# A nanobody against the transcriptional regulator YhcF

The target is YhcF, a GntR-family DNA-binding regulator from Bacillota, possibly just one domain of it: MLTFQDLQLNNKMPVYMQIALYVKRRILLRWAVSGDKLPSRRDIAMQLNINPNTVQKAFKLMEDEGYVRTSSTTGSMIYLDDEIYGRIESELTKEMVAAFIAEAKEANLSFKKTVELITELWE

The starting nanobody, numbered sequentially along its chain: QVQLQESGGGLVQPGGSLRLSCAASGRISSYSWLSWFRQAPGKEREFVATAPWGGGRTFYADSVQGRFTVSRDNAKNTVYLQMNSLKPEDTAVYYCAIVYSLYFGTGEAYWGQGTQVTVSS

Structure prediction before any mutation:
């Protein structure tokens, strides 16, 4: 069962987007896998001290994106295949690298120097 | 370095509409997020809407959902905020921002100067 106790909400984006992103990040890190159950919408709302309608909106988003499925008898769970995992991985890792590249360019790092630093520091 | 300039603010009656523009100079990564924030007098700046520059799902604050729409024109390097059914509570300075990473929270936001929107009779 996933928990949301580590999620610290901010005011920079919609709360339902933050909930969905939290779940995607756990999937990326292999801390959530296909078949893992999510808490009820009410339980998540209590854990985060937020309106249950916001949690419902987050579940709708995750279901629309395909990595959460809900059954009236079994509740909500993570659903993954190689394609779904690959989309999540690509989305999150490309955003991370693109953000790094933007900051590197702001610091006047060339491509060559950046690769040299990555090689040196990766260890 | 990307620079942002908002325009299109003004005075409008309740129920009216405005379209804000945010023109960017320089290249924007397709993985960046173009965001709108607003700040009413005496309040903290709050999130309004965001969209990925490269295309994809847009997201809105609950208070504007269904009334505001984000769009972009890649050829003009410009993002728009169409604001319909305006309320006095929408009165604020509206800011455009580039956010390089929403997912990992490591990048800084780059802000425009702001444009005033006033909704009153």
């Amino acid at each position: 069962m996933l928990t949301f106790q580590d999620l610290q909400l901010n005011n920079k984006m919609p709360v339902y987007m933050q909930i969905a992103l939290y779940v995607k990040r756990r999937i990326l890190l292999r801390w959530a896998v296909s078949g893992d159950k999510l808490p009820s919408r009410r339980d998540i709302a209590m854990q985060l001290n937020i309106n249950p309608n916001t949690v419902q909106k987050a579940f709708k988003l995750m279901e629309d994106e395909g990595y959460v499925r809900t059954s009236s008898t079994t509740g909500s769970m993570i659903y993954l295949d190689d394609e779904i995992y690959g989309r999540i991985e690509s989305e999150l890792t490309k955003e991370m690298v693109a953000a790094f590249i933007a900051e590197a360019k702001e610091a006047n790092l060339s491509f060559k120097k950046t690769v040299e630093l990555i090689t040196e520091l990766w260890e | 370095q990307v620079q942002l300039q908002e325009s299109g603010g003004g005075l409008v009656q309740p129920g009216g509409s405005l379209r804000l523009s945010c023109a960017a100079s320089g290249r924007i990564s397709s993985y960046s997020w173009l965001s709108w924030f607003r700040q009413a007098p005496g309040k903290e700046r709050e999130f309004v809407a965001t969209a990925p520059w490269g295309g994809g799902r847009t997201f809105y604050a609950d208070s504007v959902q269904g009334r505001f729409t984000v769009s972009r024109d890649n050829a003009k390097n410009t993002v728009y905020l169409q604001m319909n059914s305006l309320k006095p509570e929408d009165t604020a300075v509206y800011y455009c921002a580039i956010v390089y990473s929403l997912y990992f929270g490591t990048g800084e936001a780059y802000w425009g100067q702001g444009t005033q929107v006033t909704v009153s009779s």

The target site spans a loop (Asn11 to Pro14) and helical stretches within residues 16–25, 54–65 and 91–106, mixing hydrophobic and charged side chains. Every structure and outcome here is predicted, and none rests on a binding measurement. Each candidate is made from the best design so far and compared with it.

## Across the three binding loops

Q: What does Phe59 to Val do in the binder's CDR2?

A: The mutation is predicted to be deleterious and is dropped. Neither this candidate nor the starting design docks convincingly, so contacts cannot explain the difference.

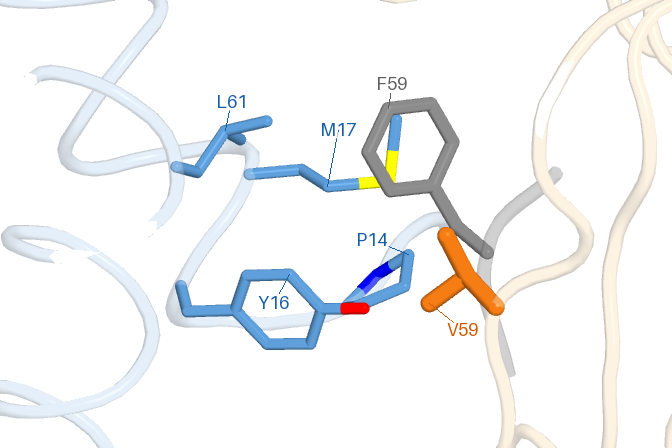
Phe59 to Val near target Pro14, Tyr16, Met17 and Leu61, with the old side chain gray, the new one orange and target residues blue. The close-ups each come from a single predicted structure, whose polar contacts are dashed; only those that persist from model to model count as bonds in the text.

Q: How does Val99 to Phe in CDR3 fare?

A: This candidate is expected to be a much stronger binder and becomes the best design so far. A well-defined complex appears, with the new ring against target Lys12. Phenylalanine reaches farther than valine and may anchor the loop on the lysine's hydrocarbon stem.

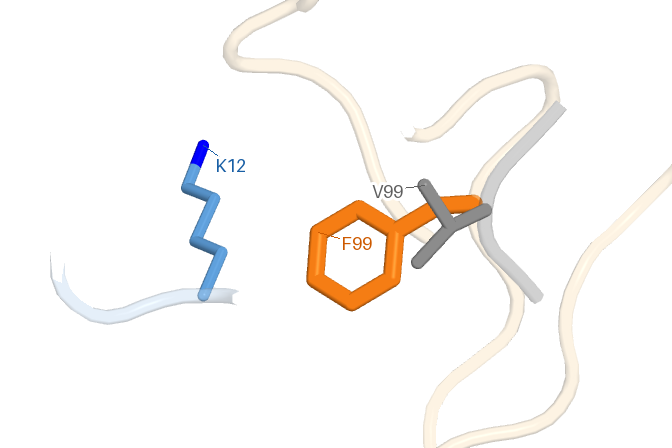
Val99 to Phe beside target Lys12.

Q: What follows from Tyr31 to Arg in CDR1?

A: The result is a far poorer predicted binder, so tyrosine stays. Its ring rests on target Lys94, Glu95 and Ala98, whereas arginine leaves no reliable docking arrangement. This patch seems to favor a flat ring over a flexible positive side chain.

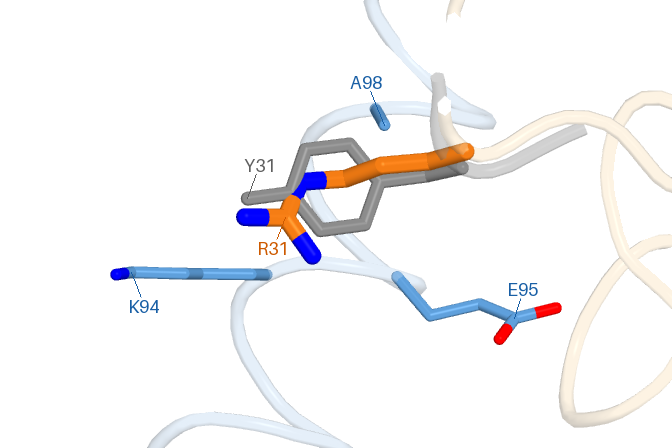
Tyr31 to Arg near target Lys94, Glu95 and Ala98.

Q: What about Phe59 to Val together with Gly107 to Trp in CDR3?

A: The pair is predicted to be strongly deleterious and is discarded. Binder Phe59 covers target Pro14, Tyr16, Met17 and Leu61, while Gly107 only grazes target Lys12. After the mutations, the complex is no longer well defined. Valine may be too small for its patch, consistent with its earlier result, but the bulky tryptophan could also contribute.

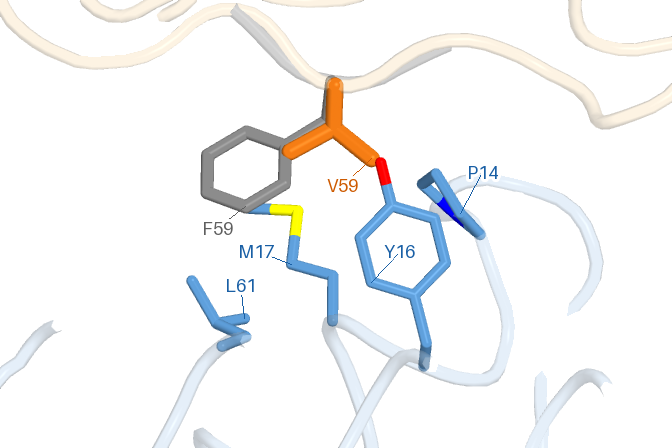
Phe59 to Val, with the candidate laid onto the earlier pose, near target Pro14, Tyr16, Met17 and Leu61.

Q: Does Arg27 to Lys in CDR1 matter?

A: It is predicted to be neutral and is not kept. The arginine lies near target Lys105, a like charge, and the lysine has no lasting contact. Binder Phe104 also loses its packing with target Glu95, with little net effect.

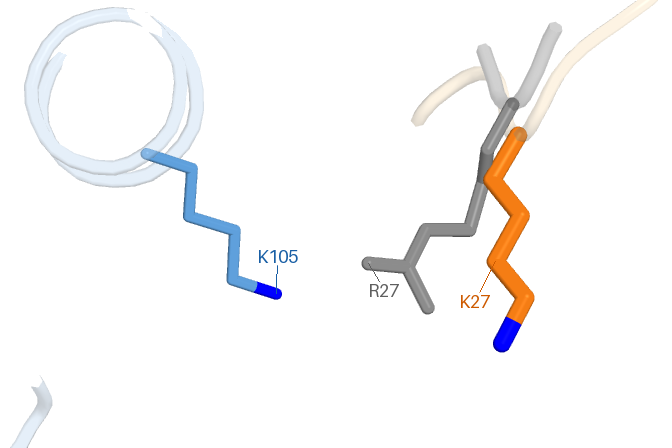
Arg27 to Lys near target Lys105.

## CDR3 and Thr50

Q: What happens with Thr106 to Ile and Glu108 to Pro, both in CDR3?

A: The candidate is a better predicted binder, and both mutations carry forward. Threonine only brushes target Glu103, but isoleucine nestles against target Met96 and Ala99. Glutamate has no stable partner, while proline lies on target Ala102, Glu103 and Glu106. Binder Tyr100 gives up its contacts with those two glutamates. Added hydrophobic packing and less negative charge beside an acidic helix could both help, though neither mutation is tested alone.

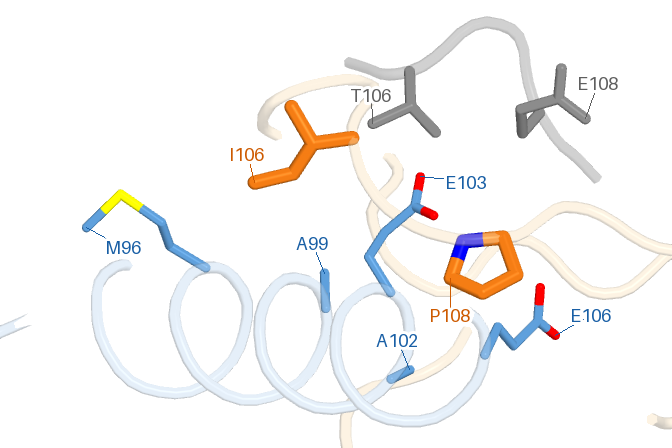
Glu108 to Pro and Thr106 to Ile, with the old binder laid onto the new pose, near target Met96, Ala99, Ala102, Glu103 and Glu106.

Q: How does Thr50 to Val in CDR2 combine with Phe104 to Met in CDR3?

A: A much weaker binder is expected, and neither is retained. Binder residue 50 only skims target Met17 either way. Phe104 spans target Arg25, Leu92 and Met96, while methionine keeps only Met96. Binder Phe37 also leaves target Lys12, and binder Ile106 leaves target Met96. Losing the broad ring is a plausible cause, but the two mutations cannot be separated.

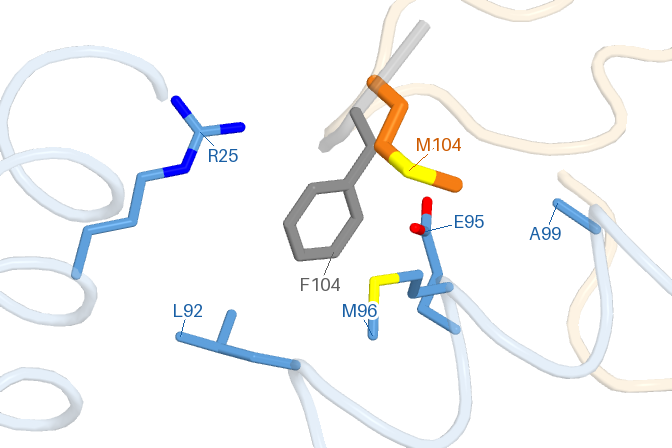
Phe104 to Met near target Arg25, Leu92, Glu95, Met96 and Ala99.

Q: What is the effect of Ala109 to Glu in CDR3?

A: It is predicted to be beneficial and joins the best design so far. Alanine makes no lasting contact, whereas glutamate forms a salt bridge with target Lys12. This likely complements the packing of binder Phe99 on the same lysine.

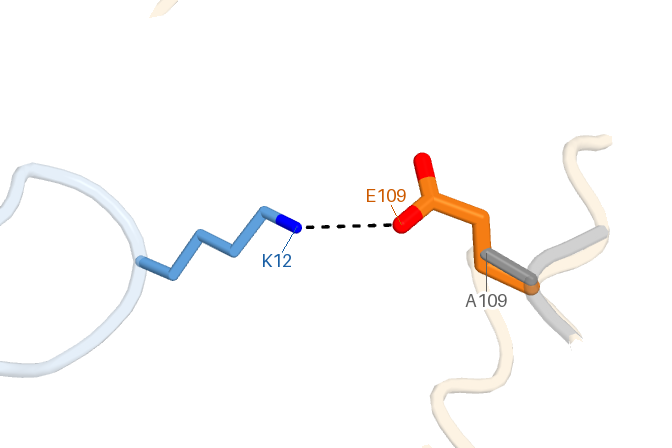
Ala109 to Glu beside target Lys12.

Q: What if Thr50 to Val is paired with Tyr110 to Asp in CDR3?

A: This gives a far poorer predicted binder and is set aside. Packing on target Met17 loosens, and the tyrosine's hydrogen bond to target Glu106 gives way to two negative charges side by side. Binder Gln1 gains a backbone hydrogen bond to that glutamate, but binder Arg57, Tyr60 and Gln65 lose polar links to target Glu65, Tyr16 and Lys57, respectively. Repulsion may contribute, although Val50 appears in both this pair and the earlier one and could share the blame.

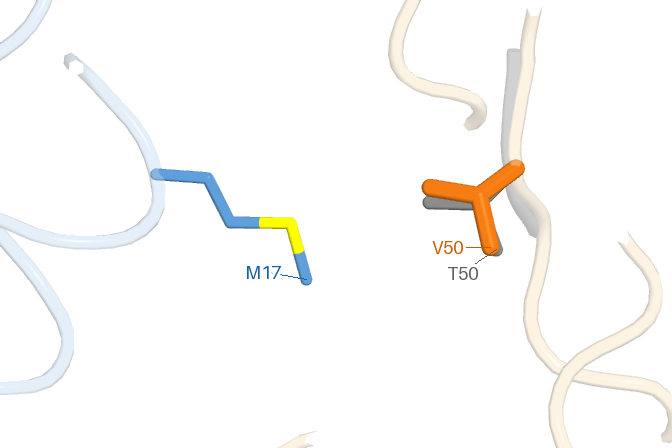
Thr50 to Val beside target Met17.

Q: How does Ser101 to Arg in CDR3 turn out?

A: It is predicted to be strongly deleterious, so serine remains. Serine packs against target Glu95 and hydrogen-bonds to it. Arginine forms salt bridges with target Glu91 and Glu95 and reaches target Met13 and Leu21, but also approaches the positive target Lys24. Although neighboring CDR3 residues gain packing, binder Trp33 loses its hydrogen bond to target Glu95, and binder Arg57 leaves target Leu61 and Glu65. The long side chain apparently wins local contacts at the expense of the wider fit.

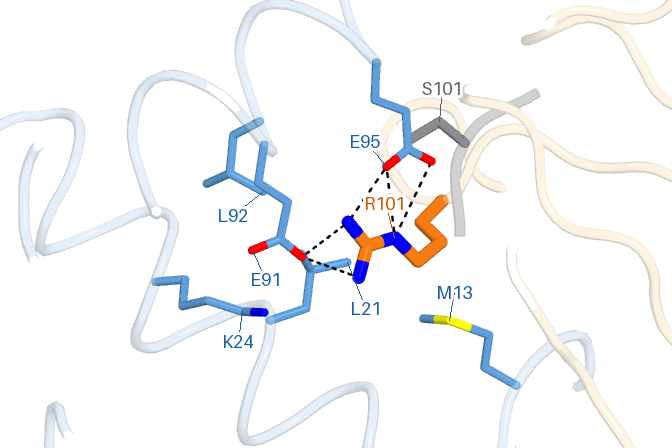
Ser101 to Arg, with the old binder laid onto the new pose, near target Met13, Leu21, Lys24, Glu91, Leu92 and Glu95.

## Around the CDR2 glycines

Q: What does Gly55 to Asp do in CDR2?

A: The candidate is expected to be a much weaker binder and is dropped. Glycine has no regular target partner, while aspartate sits near the like-charged target Glu91. Binder Arg57 shifts from target Leu61 toward target Glu91 and Lys24. Binder Tyr31 loses its packing on target Glu95, as does binder Phe59 on target Pro14.

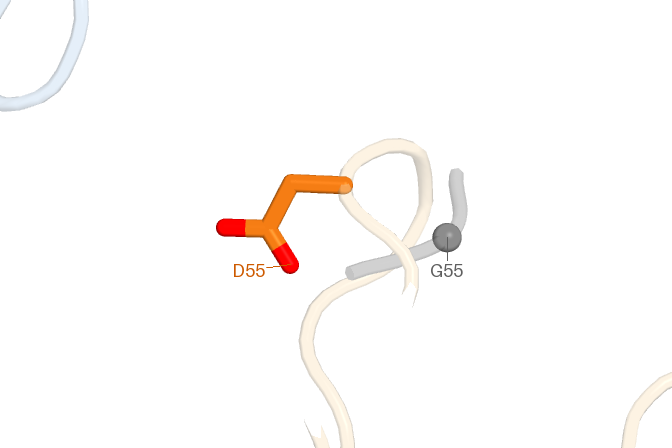
Gly55 to Asp, with no target residue close enough to draw.

Q: And Gly55 to Asp together with Leu34 to Met in CDR1?

A: This too is a far poorer predicted binder, and neither mutation is kept. Neither position holds a steady target contact before or after, yet binder Tyr31 and Phe59 lose the same packing. Charge repulsion therefore cannot readily explain both Asp55 candidates. Glycine may instead allow a loop shape that aspartate disturbs.

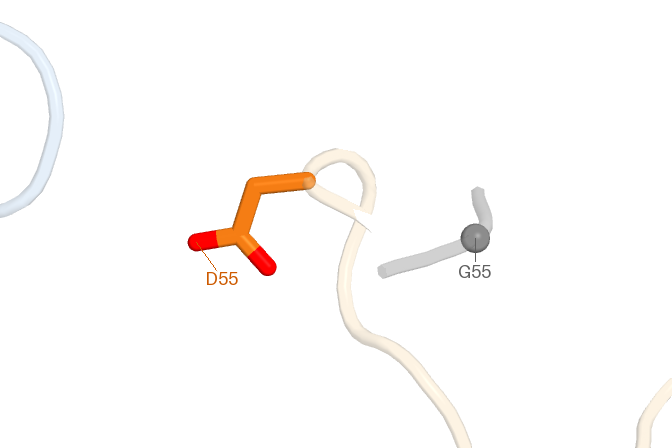
Gly55 to Asp, with the old binder laid onto the new pose and no target residue close enough to draw.

## CDR3 along the target helix

Q: What comes of Tyr100 to Gly with Gly105 to Pro?

A: Together they are predicted to be neutral and are not adopted. Tyrosine packs against target Ala99 and Ala102, while Gly100 only brushes target Glu95 and Ala99. Binder residue 105 has no stable contact in either form. Other changes may balance out: for example, binder Gly107 gains a backbone hydrogen bond to target Glu103, while binder Thr50 loses its packing on target Met17.

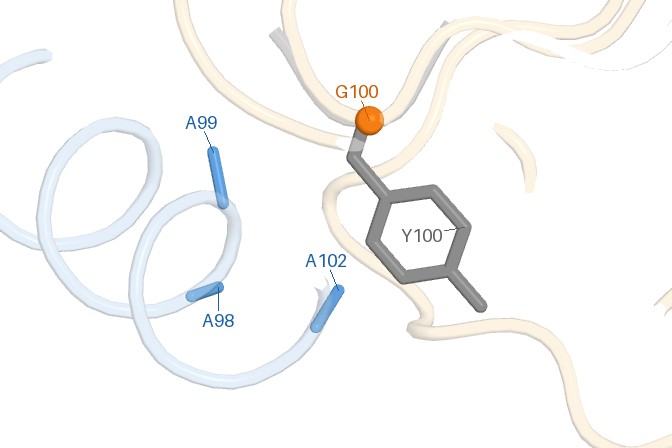
Tyr100 to Gly near target Ala98, Ala99 and Ala102.

Q: What does Tyr100 to Gly do alone?

A: It is expected to give about as strong a binder, and tyrosine stays. The ring's packing again disappears, while binder Tyr110 gains packing on target Glu106. The ring at position 100 thus seems dispensable.

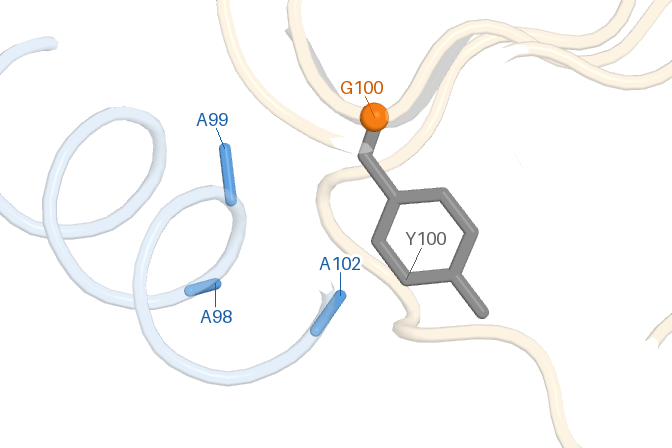
Tyr100 to Gly alone, near target Ala98, Ala99 and Ala102.

Q: How does Ile106 to Tyr compare?

A: The mutation is predicted to be neutral, so isoleucine is retained. Tyrosine preserves the packing on target Met96 and Ala99, reaches target Phe100 and hydrogen-bonds to the backbone of target Met96. Binder Gly107 also gains a backbone hydrogen bond to target Glu103. These extra contacts bring no clear predicted advantage.

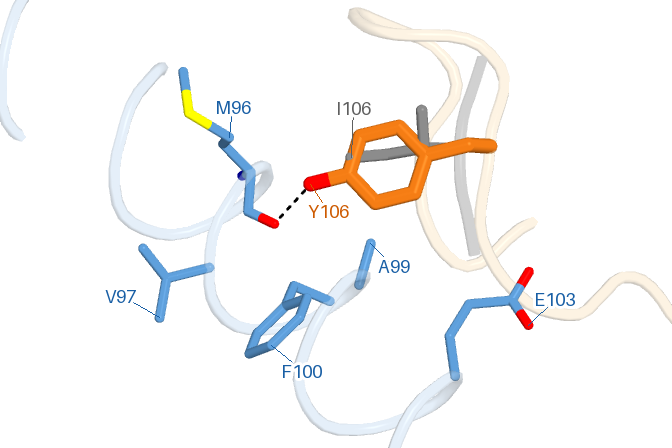
Ile106 to Tyr near target Met96, Val97, Ala99, Phe100 and Glu103.

## The whole interface

The best design overall carries Val99 to Phe, Thr106 to Ile, Glu108 to Pro and Ala109 to Glu. It is expected to be a much stronger binder than the start, with a confidently modelled interface.

Its sequence: QVQLQESGGGLVQPGGSLRLSCAASGRISSYSWLSWFRQAPGKEREFVATAPWGGGRTFYADSVQGRFTVSRDNAKNTVYLQMNSLKPEDTAVYYCAIFYSLYFGIGPEYWGQGTQVTVSS

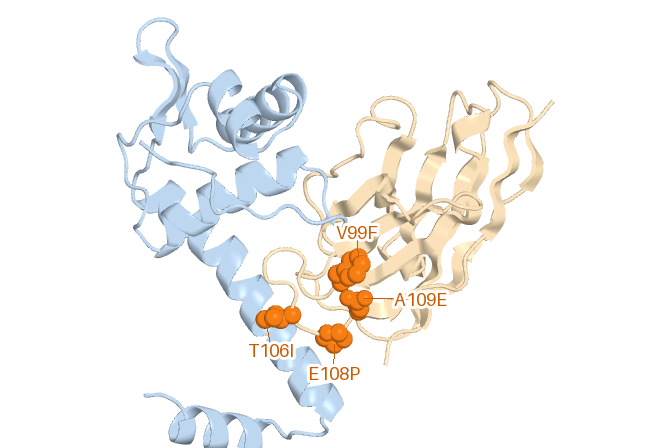
The final complex, with the target pale blue, the binder pale orange and side chains that differ from the start as orange spheres.

The predictions favor surrounding target Lys12 with an aromatic ring at binder position 99 and a negative charge at 109. They also favor binder Tyr31 against target Lys94, Glu95 and Ala98, and binder Phe59 over target Pro14, Tyr16, Met17 and Leu61. Target Glu95 is a hydrogen-bonding hub for binder Trp33, a small polar Ser101 and the CDR3 backbone. Along the same target helix, paired mutations support binder Phe104, Ile106, Pro108 and Tyr110, though their individual contributions remain uncertain.

Binder positions 27, 100 and 105 tolerate the replacements tried, and 106 accepts tyrosine. The predictions argue against arginine at 31 or 101, aspartate at 55 and valine at 59 and, less certainly, against valine at 50, methionine at 104, tryptophan at 107 and aspartate at 110. They favor new contacts that leave the rest of the interface seated.